The target is a helix-turn-helix transcriptional regulator from Micrococcaceae: MTNHQEIRMATLHLPAGHDATDRHLTMQDLADRCGVSLNTVRQWRMKGTGPRGMTIGKYVRFRLSDVLVWEESRADSNGAA

The starting design is a 77-residue minibinder: SSEEEALRNMSEEMRRYYFYFKRQLRDKGMTPREALRGLRRSGLSPEEQEYIFYNLMEALGIPVEEEFEYEEFALPD

Here is the predicted structure of the unmutated complex.
């Protein structure tokens, strides 16, 4: 009884919504999301004007949460929907 | 053109590397891997190296994967 209850409590506390907000986007996913070319995303990386990127092993990825923060900072200047 | 716009976004130093490696790739048999290795010795930032490399591949019609830039020789411990 004891071991199963403790394991159940630990696993039941995993926030599913947290996993959805931590989704990783590729550079192509970011380009598609923003309606821009892949080369525009590369330009953002070079100039430091895009969302924070990560290097995971051999590739660049973007946490959805970082993309959302970045989008919000752009929306403040445009009054976006 | 997309190459012309990319060049406009480059510094003068970046453009020198761009045209140097363009000639090496097109005329001198340099491979994309060798070009990327050479770019990593340039002193440019990783993001500048990436910008040059992918615009070279696009201009020359060479297909590449987005993960190409971070092969093992980029992070020696």

The site combines a helical face of the target, carrying Asn39, Arg42, Gln43, Arg45, Met46 and Lys47, with a loop and strand running from Lys58 to Arg61. It is rich in positive charge. The binder meets the helical face mainly with its fourth helix, and reaches the strand with the loop that follows. Every structure and outcome here is a prediction, and none rests on a binding measurement.

The first variant is N55Q, in the binder's fourth helix, where Asn55 hydrogen-bonds to target Asn39. The modelled interface deteriorates. No reliable pose is found, but glutamine keeps the amide and adds a methylene, so the hydrogen bond may depend on the shorter reach.

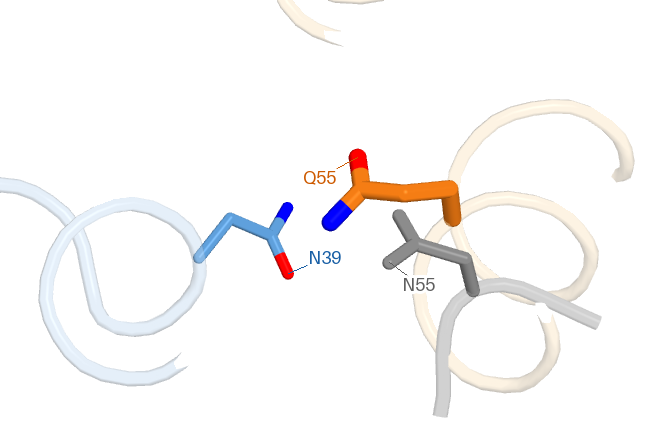
N55Q beside target Asn39, with the old side chain gray, the new one orange and target residues blue. The close-ups each come from a single predicted structure, whose polar contacts are dashed; the description keeps to bonds found in a majority of the models.

N9D changes the first helix, where binder Asn9 hydrogen-bonds to target Gln43 and rests against it and Lys47. The modelled interface improves, and this becomes the working design. Aspartate keeps those contacts and adds a salt bridge to target Lys47. The likely benefit is a complementary charge gained with almost no change in shape.

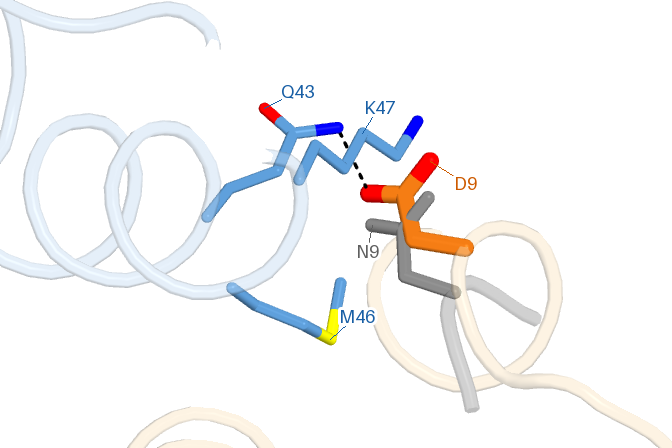
N9D with target Gln43, Met46 and Lys47.

Y70R replaces a binder loop tyrosine that hydrogen-bonds to target Arg45 and lies against Val60. Here the modelled interface deteriorates, and the binder's placement is uncertain. With the loop otherwise unchanged, nothing may offset trading that hydrogen bond for a positive charge near a target arginine.

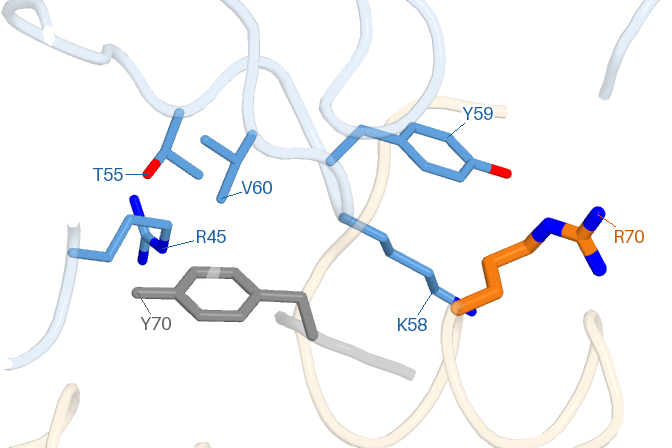
Y70R laid onto the earlier pose, with target Arg45, Lys58, Tyr59 and Val60.

Next is D9F+Y51F+E66G+F68V. Binder Asp9 holds target Gln43 and Lys47, while Tyr51, in the fourth helix, sits against target Arg42, Gln43 and Met46. In the binder's loop, Glu66 has no steady partner and Phe68 grazes target Lys58 and Tyr59. The modelled interface deteriorates sharply, leaving no trustworthy pose. A lost salt bridge, a missing hydroxyl or a looser loop could each contribute.

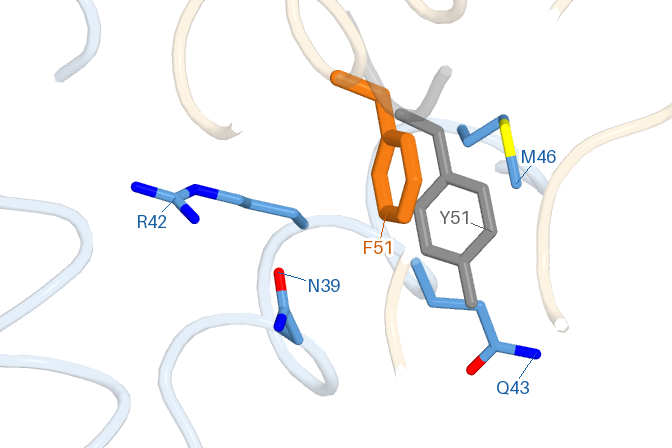
The Y51F substitution with target Asn39, Arg42, Gln43 and Met46.

D9F+Y51F+N55Q+F68V repeats three of those substitutions, keeps binder Glu66, and alters the asparagine that bonds to target Asn39. Against the working design, the modelled interface deteriorates, again without a dependable pose. The loss is smaller than the previous one, which hints that glycine at binder position 66 is costly, though the two variants also differ at position 55.

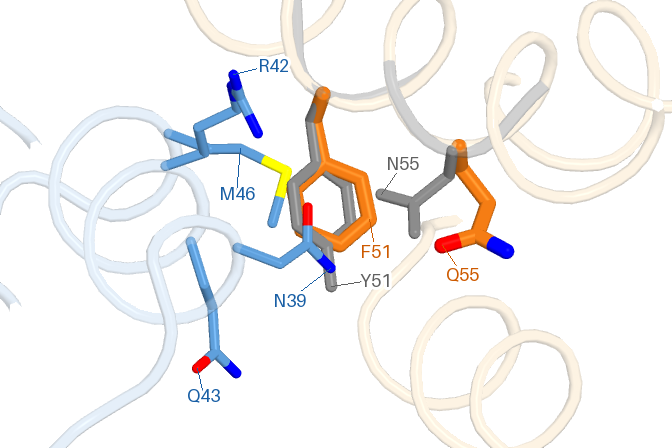
Y51F+N55Q laid onto the earlier pose, with target Asn39, Arg42, Gln43 and Met46.

E48M+E67A+F68L+E71S replaces binder Glu67, which forms a salt bridge with target Arg61. The other contacts are faint: helical Glu48 with target Met46, Phe68 with target Lys58 and Tyr59, and Glu71 with target Lys58. A large deterioration of the modelled interface follows, and the new contacts cannot be read. Removing three carboxylates plausibly suits this basic surface poorly.

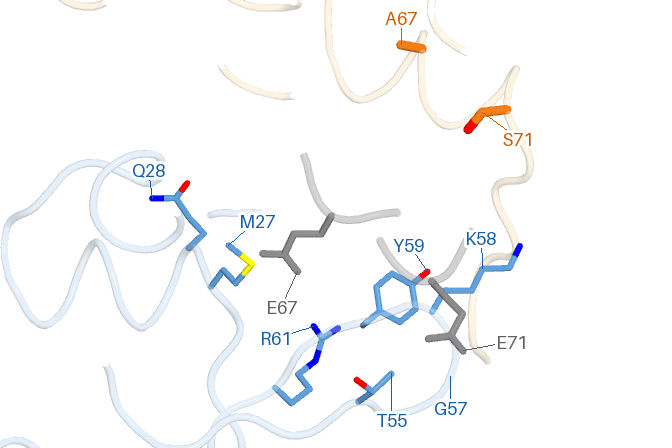
E67A+E71S laid onto the earlier pose, with target Met27, Lys58, Tyr59 and Arg61.

E69P puts proline in the binder's loop, at a glutamate with no lasting target contact. The modelled interface is essentially unchanged, and the substitution is not kept. Proline finds no steady partner either, suggesting that the position tolerates both a restricted backbone and the loss of charge.

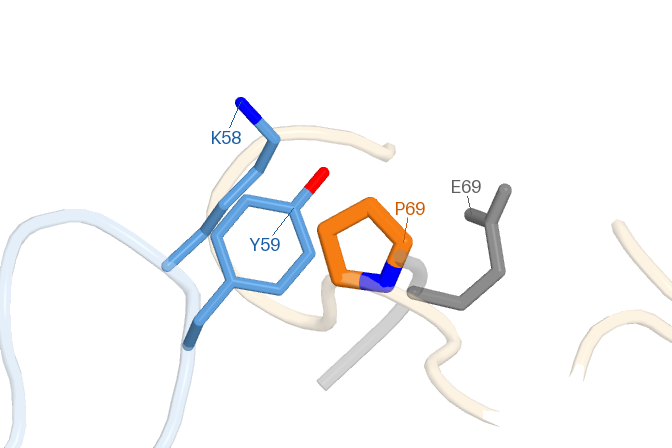
E69P with target Lys58 and Tyr59.

Y51Q exchanges the binder ring lying across target Arg42, Gln43 and Met46 for a flexible amide. The modelled interface deteriorates greatly. No clear pose emerges, but glutamine probably cannot supply the broad, flat surface that tyrosine offers these side chains.

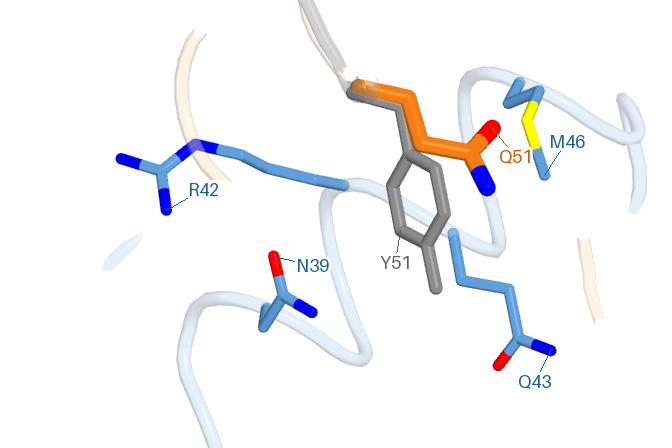
Y51Q laid onto the earlier pose, with target Asn39, Arg42, Gln43 and Met46.

One helical turn along, Y54I replaces the binder tyrosine that leans on target Arg42. The modelled interface deteriorates severely, with no secure placement of the binder. Aromatic rings pair well with arginine's flat, charged end, and a short, branched aliphatic side chain is probably a poor substitute.

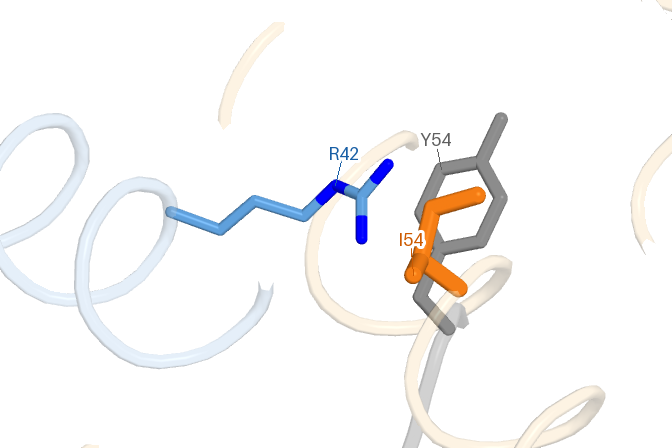
Y54I with target Arg42.

E47Q+E50N+E66P+Y70R changes the binder residues around target Arg45, which forms salt bridges with helical Glu47 and Glu50 and a hydrogen bond with Tyr70. Binder Glu50 also touches target Arg42, while Glu66 has no regular partner. The result is a steep deterioration of the modelled interface. The pose is unresolved, but neutralizing both acids while adding an arginine likely spoils the charge match.

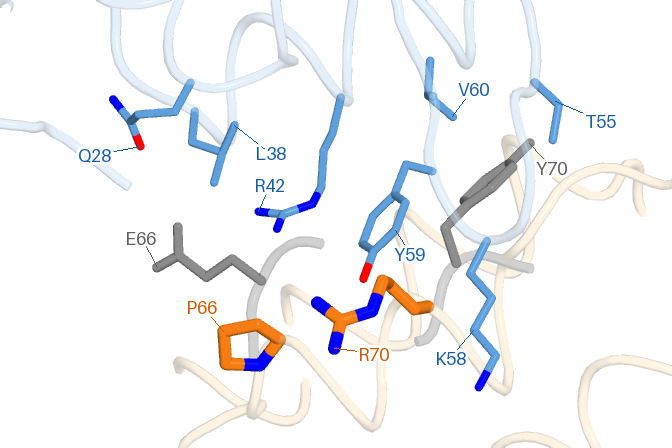
E66P+Y70R laid onto the earlier pose, with target Arg42, Lys58, Tyr59 and Val60.

D9A+E47M+E48K+E66D alters four binder acids. Asp9 pairs with target Lys47, Glu47 pairs with target Arg45, Glu48 brushes target Met46, and Glu66 is unengaged. The modelled interface deteriorates markedly and yields no reliable contacts. Losing salt bridges and adding a lysine near a positive surface is a plausible cause, though no single substitution can be blamed.

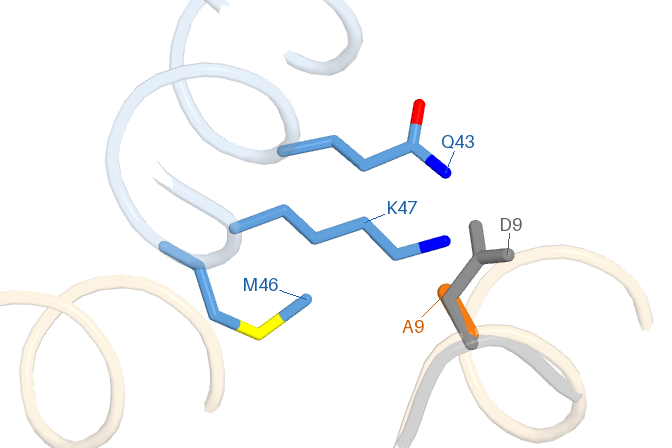
D9A laid onto the earlier pose, with target Gln43, Met46 and Lys47.

Y54F removes only the hydroxyl from the binder ring beside target Arg42. The modelled interface deteriorates, though less than with isoleucine. Phenylalanine still rests on that arginine, which supports a role for the ring. The contacts do not explain why the hydroxyl helps.

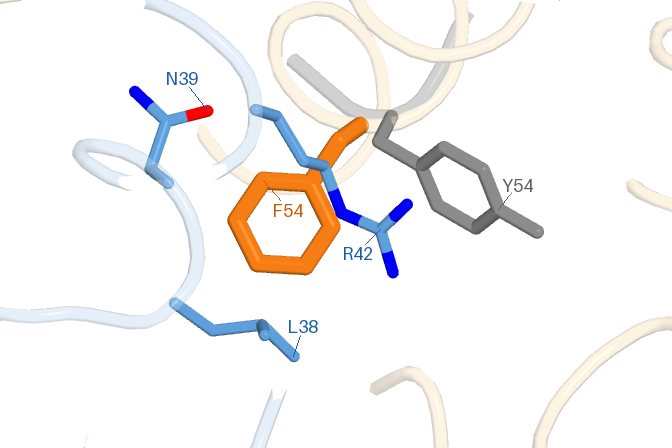
Y54F with target Leu38, Asn39 and Arg42.

D9Y+F68W+Y70V+E71Q replaces binder Asp9, the partner of target Gln43 and Lys47, and binder Tyr70, the partner of target Arg45 and Val60. It also changes the two loop residues that skim target Lys58. With these four, the modelled interface deteriorates and the pose is in doubt. Lost polar contacts at binder positions 9 and 70 may be responsible.

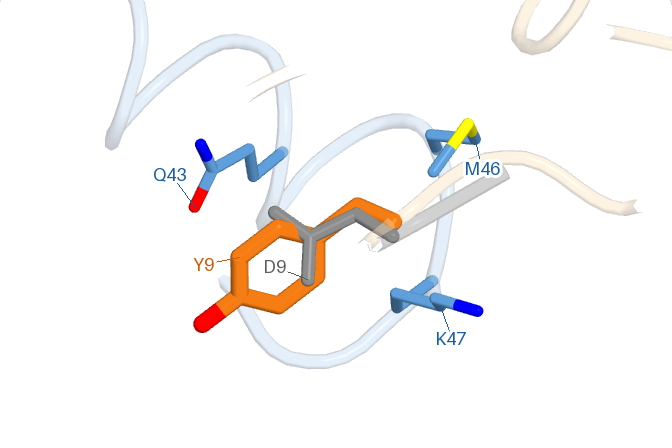
The D9Y substitution with target Gln43, Met46 and Lys47.

Y51S puts serine where the binder's tyrosine meets target Arg42, Gln43 and Met46. The modelled interface deteriorates heavily, and no convincing pose remains. Together with the glutamine variant, this suggests that a polar group cannot stand in for the ring's bulk and reach.

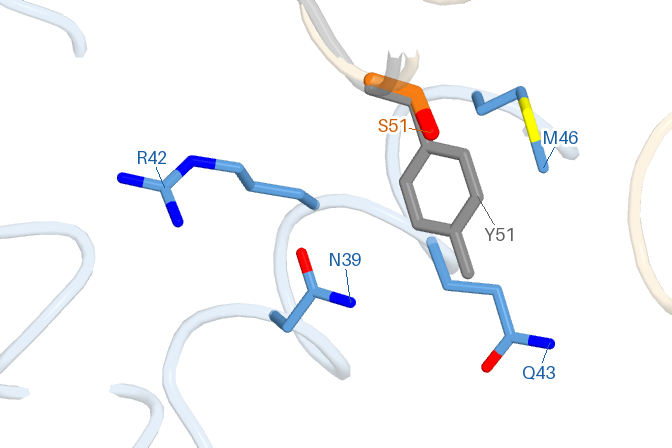
Y51S laid onto the earlier pose, with target Asn39, Arg42, Gln43 and Met46.

E66P+F68L+E69P+Y70R lies wholly in the binder's loop. Neither glutamate has a steady contact, Phe68 grazes target Lys58 and Tyr59, and Tyr70 engages target Arg45 and Val60. The modelled interface improves greatly, and all four substitutions join N9D in the working design.

The backbone of binder Pro66 now hydrogen-bonds to target Arg42, Pro69 lies against target Lys58 and Tyr59, and Leu68 just brushes target Tyr59. Binder Arg70 forms a backbone-to-backbone hydrogen bond with target Lys58 and rests along target Tyr59 and Val60, despite the like charge of target Arg45 nearby. The unchanged binder Glu67 gains contact with target Met27 and a hydrogen bond to the backbone of target Val60.

The prolines may hold the loop in a shape that fits the target's strand. Since Y70R alone is unfavorable and E69P alone is neutral, the credit belongs to the combination.

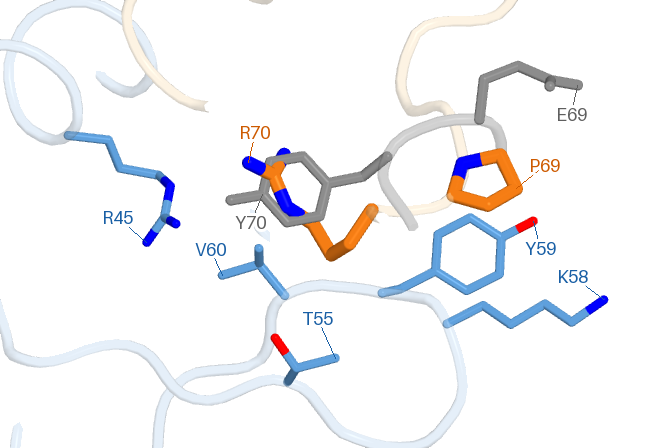
E69P+Y70R with target Arg45, Lys58, Tyr59 and Val60.

L68V shortens the binder loop residue that only brushes target Tyr59. The modelled interface deteriorates sharply, so leucine stays. Valine keeps the faint contact, but binder Glu67 no longer rests against target Met27. Branching next to the backbone may disturb the loop's shape and displace its neighbor.

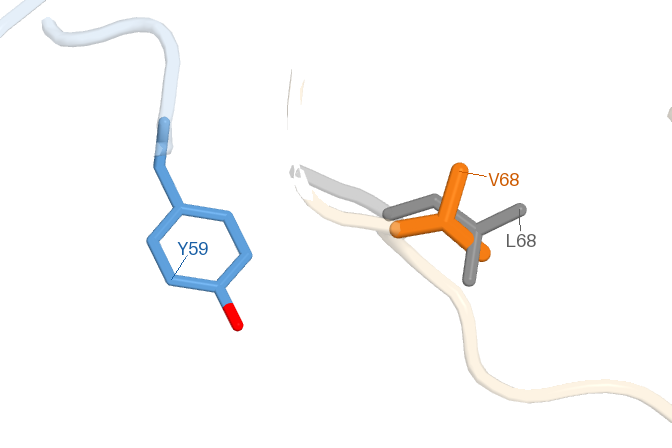
L68V with target Tyr59.

The best design overall carries N9D+E66P+F68L+E69P+Y70R, and its interface is confidently predicted and greatly improved over the start: SSEEEALRDMSEEMRRYYFYFKRQLRDKGMTPREALRGLRRSGLSPEEQEYIFYNLMEALGIPVEPELPREEFALPD

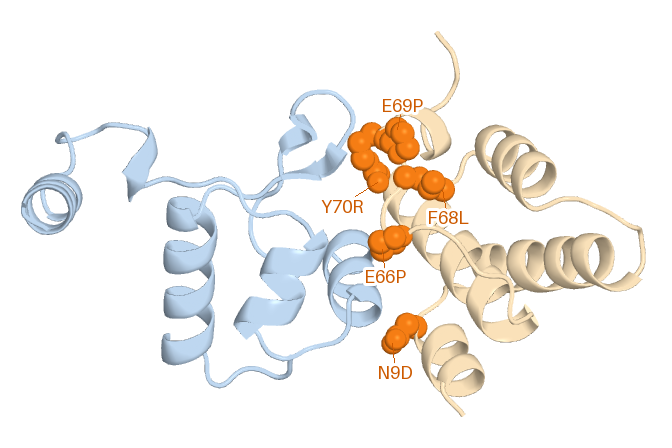
The final complex, with the target pale blue, the binder pale orange and the side chains that differ from the start as orange spheres.

The predictions favor a binder that meets this target's helical face with aromatic rings flanked by acids. Binder Tyr51 covers target Arg42, Gln43 and Met46, and binder Tyr54 adds a second ring against that arginine, where tyrosine outperforms phenylalanine. The short amide of binder Asn55 suits target Asn39. Binder Glu47 and Glu67 form salt bridges with target Arg45 and Arg61, respectively. Aspartate is favored at binder position 9, beside target Gln43 and Lys47, although its salt bridge is absent from the final model.

Along the target's strand, the predictions favor a loop that makes backbone hydrogen bonds, with binder Pro66, Leu68, Pro69 and Arg70 taken together. They disfavor nonaromatic replacements at binder positions 51 and 54, a longer amide at 55, removing several interface acids at once, and arginine at 70 without the accompanying loop changes. They also disfavor valine at binder position 68, which matters even though it hardly meets the target.